# Reading the interface between a minibinder and haloacid dehalogenase

A protein surface that mixes charged side chains, hydrophobic patches and exposed backbone poses a chemical problem: a binder has to cover the greasy parts while compensating the polar groups for the water they lose. This site on haloacid dehalogenase is such a surface, and the binder is a 91-residue helical miniprotein with a loop for a tail.

Target sequence: MTPKNPLQLAIFDCDGTLVDSQNAIITAMNLTCDSYNLDRIPRDSIRRIVGLPLEIAMEHLFSTQPSRFHYEMAETYRHHFRTMRENDAVEEPLFPGTLEALDDLESQGWLLGVATGKAMRGLIPTLQTHNLENKFTTLQTACRARGKPDPEMVENALDETGVDAKNAVVIGDTTYDILMACNANVKSIGVAWGYHTPKELKEAGAALVINTYDELTEAINTIMKDE

Starting binder: MKELDEVQEADRRYRADPNNDDLHDDAFAAYRRVIKAAFEIAQNTDDEAERKQAIELMRMSAFGYRVILQSRQEHRAARGIDDGAERNDSL

This is the structural model for those sequences.
Amino acid sequence: MTPKNPLQLAIFDCDGTLVDSQNAIITAMNLTCDSYNLDRIPRDSIRRIVGLPLEIAMEHLFSTQPSRFHYEMAETYRHHFRTMRENDAVEEPLFPGTLEALDDLESQGWLLGVATGKAMRGLIPTLQTHNLENKFTTLQTACRARGKPDPEMVENALDETGVDAKNAVVIGDTTYDILMACNANVKSIGVAWGYHTPKELKEAGAALVINTYDELTEAINTIMKDE
Amino acid sequence: MKELDEVQEADRRYRADPNNDDLHDDAFAAYRRVIKAAFEIAQNTDDEAERKQAIELMRMSAFGYRVILQSRQEHRAARGIDDGAERNDSL
Repeated sequence: MTPKNPLQLAIFDCDGTLVDSQNAIITAMNLTCDSYNLDRIPRDSIRRIVGLPLEIAMEHLFSTQPSRFHYEMAETYRHHFRTMRENDAVEEPLFPGTLEALDDLESQGWLLGVATGKAMRGLIPTLQTHNLENKFTTLQTACRARGKPDPEMVENALDETGVDAKNAVVIGDTTYDILMACNANVKSIGVAWGYHTPKELKEAGAALVINTYDELTEAINTIMKDE
Repeated sequence: MKELDEVQEADRRYRADPNNDDLHDDAFAAYRRVIKAAFEIAQNTDDEAERKQAIELMRMSAFGYRVILQSRQEHRAARGIDDGAERNDSL
């Protein structure tokens, strides 16, 4: 009838899932290309590689250049993004419905977590801007774990909270998020509004793909019931 | 609730000796017990005000937990102990 739920954990990606980061990322990439007198990369090409480790992303975008060049570009990109943040030029608005979805899960007793390729120094200001810093029990970043699709971020989040993998879900917008969840034996929900397509997310193993945040609670209930 | 008294004492002991990993682990476990106890209150109560207070306690305890985790990482870094912090960020 009303058996008590176990303690549960919802783990969110940040860029493309919670915050719309594309303009900030594209601006920093444009400044990086300008620093080397290179033609700017098309917006769609940049969007495809969001979520990859920064040097790997540079390798994809500049495949004819040596590894040293990719490393140097990654450092230049970090510099430009830092400068943009220092000048209050980083715009990362929440996607519609984000606050309501987080509040709804919290009101049901879910713990909330983040698993992001951002460094902690990037994640904290983003959360502070939106008054979300205290919403998340666990923050998993590239500074503390191997990058997606490695399961370490999810495994650390489970260890920190004491939540079993079967009682957790990953919510993300890229195949990297979905594969990370799969590798941790955690179910995942894809979101259609981010960087990768619903088809790609389903093919990567997302249990469901949602089109708006007001669908999230029902989607979670659906996939957790199939246990 | 006794879990609040326990976490308050465990946090105090850790803060007084932040290079002590056992005290960190004690404080960590105490915060998790508060979160779990608050979750059980939130599930069992018919009182909306009590449910909101329990959820808020879970959030505050999660914040306290993250503060001691961050403190441990900072103190371990100062001692030259690397817990895998050399990984690269993403685009």

Nothing here has been assayed, and all structures and effects on binding are a model's predictions. Each trial makes one mutation in the best design so far, called the reference, which at first is the starting binder.

## Trial 1: L91→M

Problem: The binder's tail ends in a leucine. What happens when L91→M replaces it with a flexible, unbranched side chain?

Solution: Predicted affinity is about the same, so the reference stays. L91 sits among target I25, M29, I49, V50, L54, A57 and Y77. Methionine gives up M29 and V50, reaches target M58 and keeps the backbone hydrogen bond to target L52. This hydrophobic pocket appears to accept either shape.

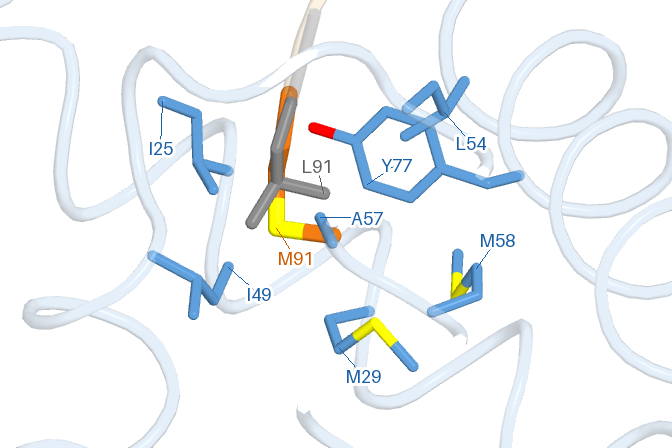
L91→M, with the old side chain in gray, the new one in orange and target residues, including I25, I49, L54 and Y77, in blue. Here and below, any dashes link polar atoms that lie close in one sampled model; the text goes by what most predictions agree on, which may be fewer bonds.

## Trial 2: M58→R

Problem: How does the binder respond when M58→R puts a positive charge on its third helix?

Solution: It is predicted to bind worse, and methionine is kept. Binder M58 lies at the edge of contact with target L7, G109 and L111. The mutant cannot be placed reliably, so it is only an inference that a charge is costly beside this nonpolar patch.

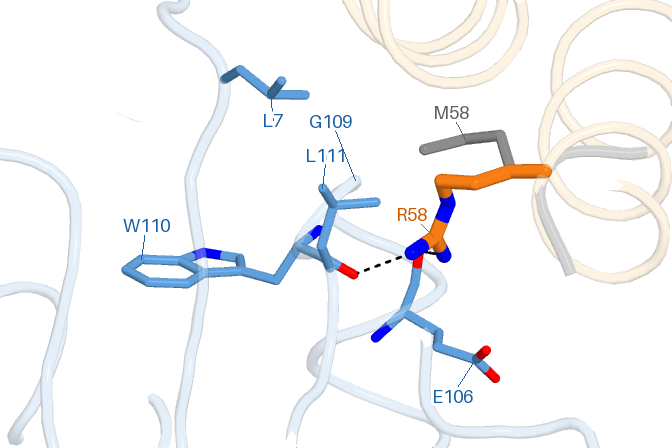
Binder mutation M58→R, shown with target L7, G109 and L111.

## Trial 3: F39→D

Problem: On the binder's second helix, F39→D exchanges an aromatic ring for a small acid. What follows?

Solution: Predicted binding is weaker, and the mutation is dropped. F39 rests against target N5, P6, L7 and G109, whereas the mutant yields no dependable structure of the complex. Aspartate probably covers less of this surface and is harder to pull out of water.

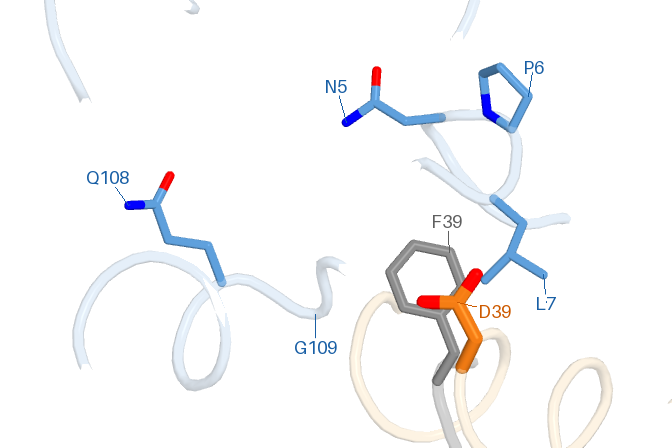
F39→D with target N5, P6, L7 and G109.

## Trial 4: D89→R

Problem: What does reversing a charge in the binder's tail with D89→R do?

Solution: The mutant scores about level with the reference, which stands. D89 forms a salt bridge with target R78, shares a backbone hydrogen bond with target L54 and touches target A119. Arginine only grazes target L54, G117, A119 and R121. The contacts do not explain why these losses cost so little.

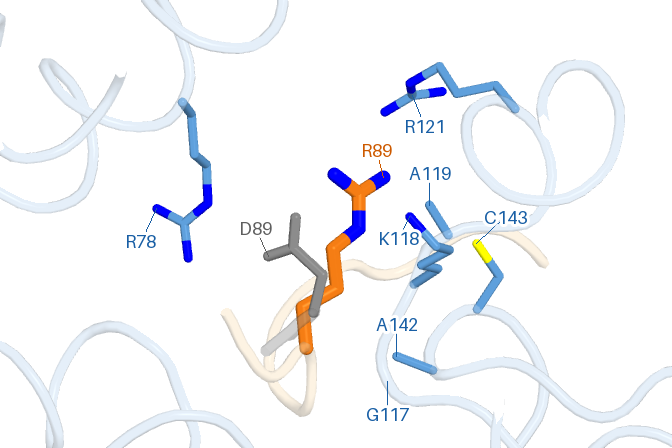
D89→R with target R78, G117, A119 and R121.

## Trial 5: L69→F

Problem: L69→F enlarges a hydrophobic side chain on the binder's third helix. Which way does the prediction move?

Solution: The mutant scores below the reference, so leucine stays. L69 makes only marginal contact with target R144 and E160. A rigid ring may fit poorly beside these charged residues, but the mutant's placement is too uncertain to confirm that.

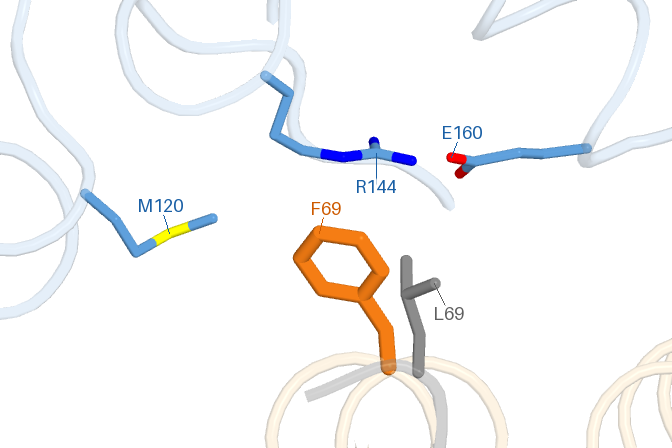
L69→F with target M120, R144 and E160.

## Trial 6: R59→A

Problem: What is the effect of R59→A, which trims an arginine on the binder's third helix to a methyl group?

Solution: Predicted affinity is lower, and the reference is unchanged. R59 forms a salt bridge with target E106 and leans on target N134, although it also sits near the like charge of target K135. No trustworthy arrangement emerges for the mutant. Losing both charge and reach is a plausible cause.

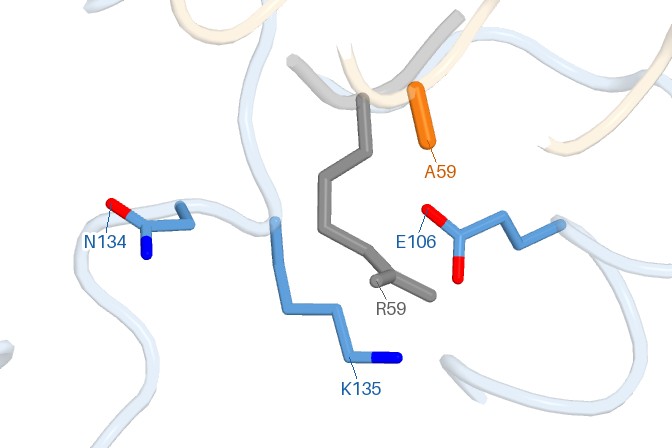
R59→A with target E106, N134 and K135.

## Trial 7: L91→S

Problem: L91→S makes the binder's last residue small and polar. How does the design fare?

Solution: Predicted binding is essentially unchanged, and leucine remains. Serine loses leucine's pocket contacts and touches target F81 instead. Binder D89 also loses its backbone hydrogen bond to target L54, while binder R59 and S90 part from target N134 and G51, respectively. Such tolerance suggests that the prediction depends little on exactly how the tail sits.

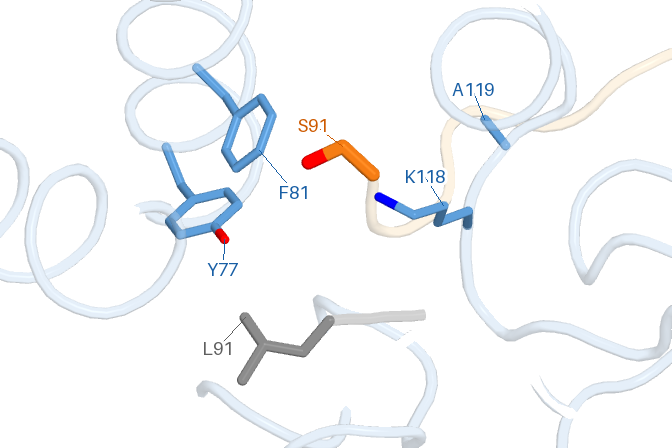
L91→S with target Y77, F81, K118 and A119, the old binder laid onto the new pose.

## Trial 8: Q73→Y

Problem: What comes of placing an aromatic ring farther along the binder's third helix with Q73→Y?

Solution: The mutant is predicted to bind about as well as the reference and is not adopted. Tyrosine, like glutamine, merely brushes target R144, so the ring seems to bury little new surface. Elsewhere, binder I55 gains contact with target S107.

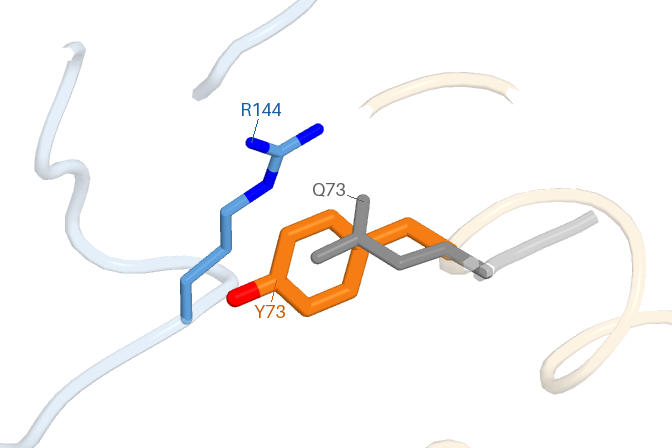
Q73→Y with target R144.

## Trial 9: R87→W

Problem: R87→W trades a charge in the binder's tail for a large ring system. What is the result?

Solution: Predicted affinity hardly moves, so arginine is retained. R87 lies against target A145 and R146 and pairs with target E152, whereas tryptophan contacts target A119. Losing the salt bridge may be offset by escaping the positive charge of R146.

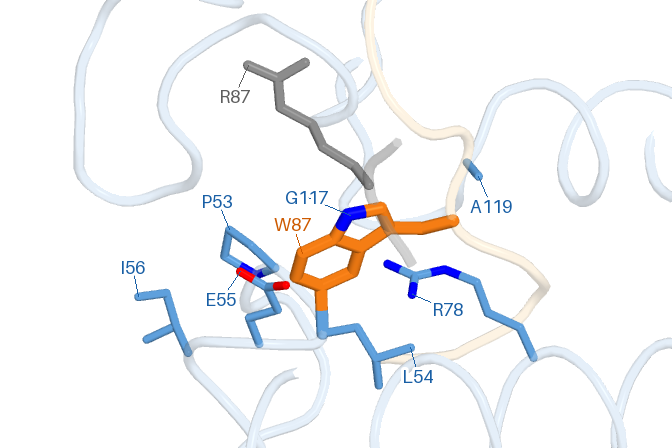
R87→W with target L54, R78, G117 and A119, the old binder superimposed on the new pose.

## Trial 10: L91→A

Problem: What if L91→A shrinks the binder's terminal side chain while keeping it nonpolar?

Solution: The design scores about the same, and the reference holds. Alanine only skims the pocket that leucine fills, including target I25, I49, L54 and Y77. Together with methionine and serine, this suggests that filling the pocket contributes little to predicted affinity.

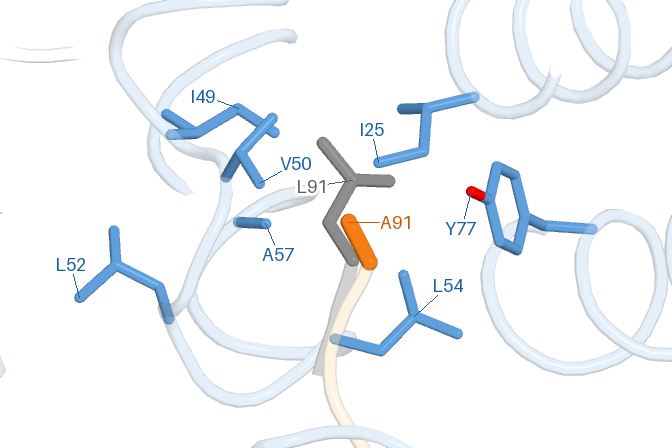
L91→A with target I25, I49, V50, L54 and Y77.

## Trial 11: A85→Y

Problem: A85→Y adds bulk earlier in the binder's tail. How does it compare with the reference?

Solution: Predicted binding is similar, and the mutation is not carried forward. Alanine scarcely reaches target C143, while tyrosine settles against both C143 and target R144. Binder Y65 and N88 gain hydrogen bonds to the backbones of target E160 and A145, respectively, and binder I55 meets target S107. Added contacts need not raise predicted affinity.

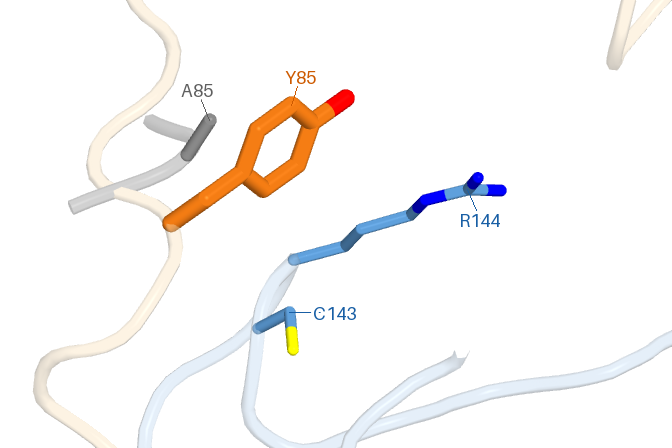
A85→Y with target C143 and R144.

## Trial 12: R59→M

Problem: R59→M keeps a long side chain on the binder's third helix but removes its charge. What happens?

Solution: The mutant is predicted to bind more weakly and is set aside. Its position on the target is unresolved, but methionine cannot reproduce arginine's salt bridge to target E106. Since alanine also scores below the reference, the positive charge probably supplies something that length alone cannot.

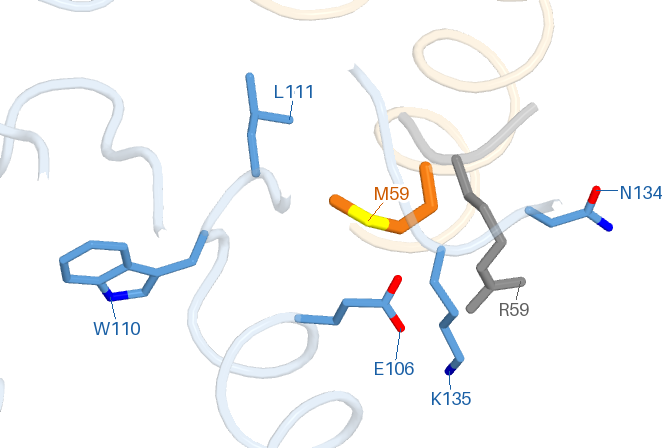
R59→M with target E106, N134 and K135.

## Trial 13: D89→E

Problem: What does lengthening an acid in the binder's tail with D89→E do?

Solution: Predicted affinity is about equal, so aspartate stays. Glutamate preserves the salt bridge to target R78, the backbone hydrogen bond to target L54 and the contact with target A119. The backbone of binder E86 gains a hydrogen bond to R78, while binder R59 loses contact with target N134.

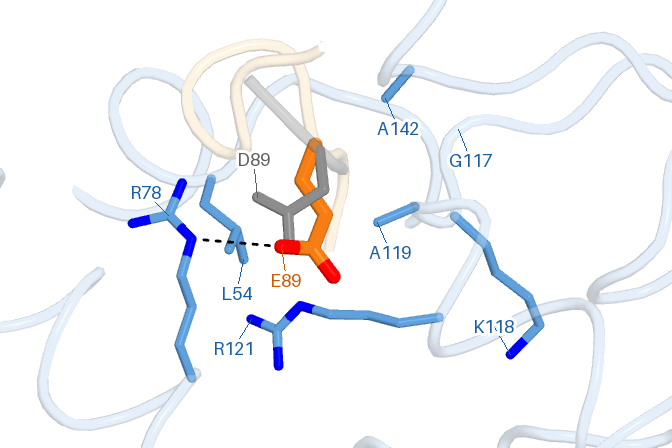
D89→E with target L54, R78 and A119.

## Trial 14: R59→K

Problem: R59→K swaps a broad guanidinium group for a compact amine on the binder's third helix. How does the design respond?

Solution: It is predicted to bind far more tightly and becomes the reference. Lysine keeps the salt bridge to target E106 and the contact with target N134, and also lies along target K135, F136 and T137.

The binder shifts as well. Its K36 forms a salt bridge with target D159, its I35 moves from target L111 to E160, its F39 trades target P6 for L111, and its F28 leaves E160. The slimmer lysine may let the helices settle more favorably while preserving the charge that alanine and methionine lack.

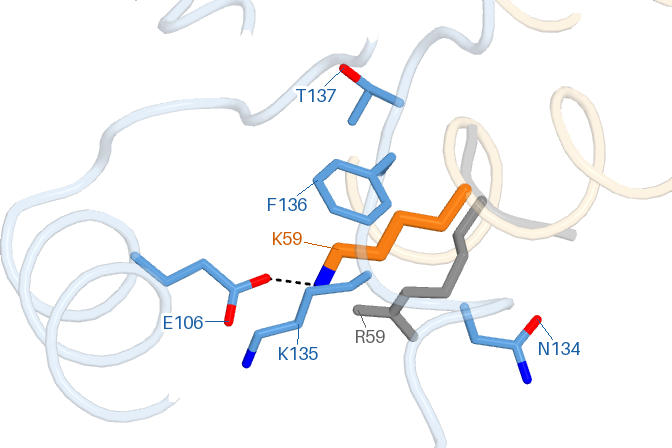
R59→K with target E106, N134, K135, F136 and T137, the old binder laid onto the new pose.

## Trial 15: D89→E

Problem: With K59 now in the binder, what is the effect of D89→E in the tail?

Solution: The mutant scores about level with the new reference and is not kept. Both acids engage target L54 and R78. Glutamate adds a salt bridge to target R121 and contact with target A119, and binder E86 also reaches R121. Ion pairs on a mobile loop may barely repay the cost of ordering it.

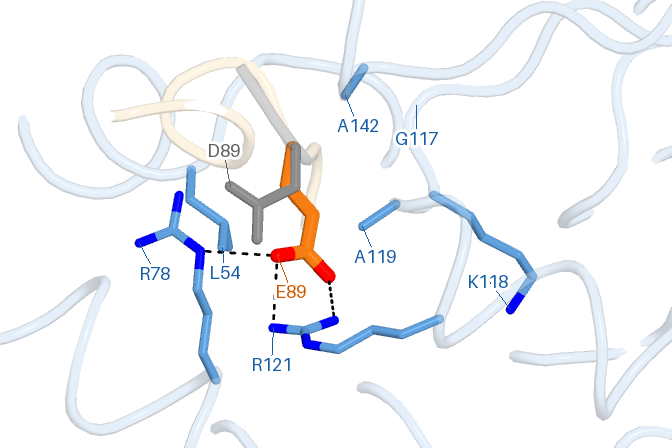
D89→E with target L54, R78, A119 and R121.

## Trial 16: R66→E

Problem: R66→E reverses a charge on the binder's third helix. What does that do to the design carrying K59?

Solution: Predicted binding is much stronger, and this mutant becomes the reference. R66 lies against target M120, I124 and L139, and glutamate keeps I124 and L139. Elsewhere, binder F63 gains contact with target I124 and L127, and binder K36 with target E160.

Glutamate forms no salt bridge with the target, so its own contacts do not explain the gain. A shorter side chain may let F63 reach the hydrophobic patch, but this trial cannot separate size from charge.

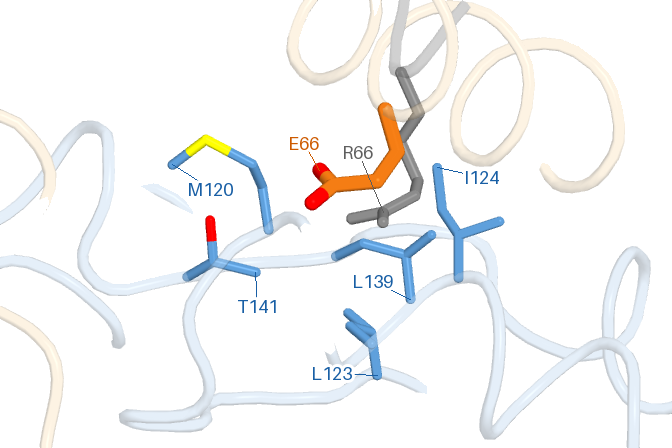
R66→E with target M120, I124 and L139.

## Trial 17: D89→E

Problem: How does the tail mutation D89→E behave in a binder carrying both K59 and E66?

Solution: Predicted affinity is again about the same, and aspartate remains. Either acid contacts target L54, R78 and A119. Binder Q70 gains contact with target M120, and binder E86 with A119, without evident benefit.

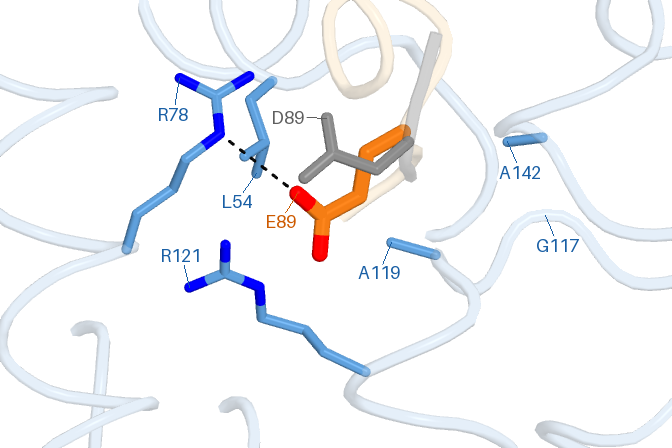
D89→E with target L54, R78, G117 and A119.

## What this target wants from a binder

The best design overall carries R59→K and R66→E. It is predicted to bind far better than the starting binder, and its interface is modelled with confidence.

Final binder: MKELDEVQEADRRYRADPNNDDLHDDAFAAYRRVIKAAFEIAQNTDDEAERKQAIELMKMSAFGYEVILQSRQEHRAARGIDDGAERNDSL

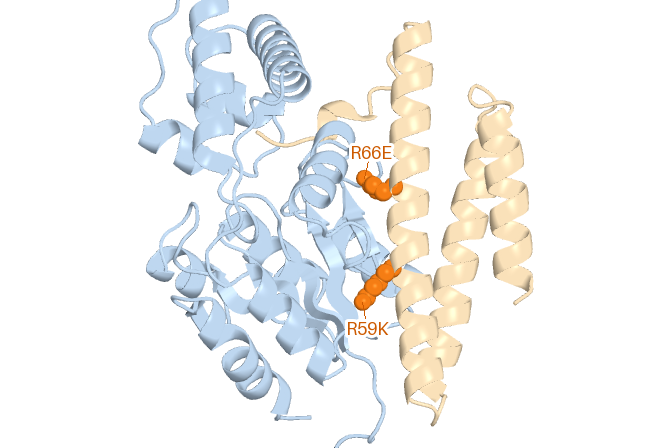
The whole final complex, with the target in pale blue, the binder in pale orange and the side chains that differ from the start as orange spheres.

The predictions favor an interface carried by the binder's second and third helices. At binder position 59 they prefer lysine, paired with target E106, to arginine, and either to alanine or methionine. At position 66 they prefer glutamate to arginine, at least alongside K59, with neighboring F63 against target I124 and L127.

They also favor keeping the binder's hydrophobic F39, M58 and L69. In the final complex, F39 covers a patch including target L7, L111 and V163, M58 meets target T137 and T161, and L69 rests on target R144. Binder R32 and Y65 make polar contacts with target E160, though no trial tests them.

Binder position 73 and tail positions 85, 87, 89 and 91 tolerate every mutation tried, with no clear preference. The changes to avoid, going by predictions made on the starting binder, all lie on the helices: an acid at 39, arginine at 58, an uncharged side chain at 59 and a bulky ring at 69.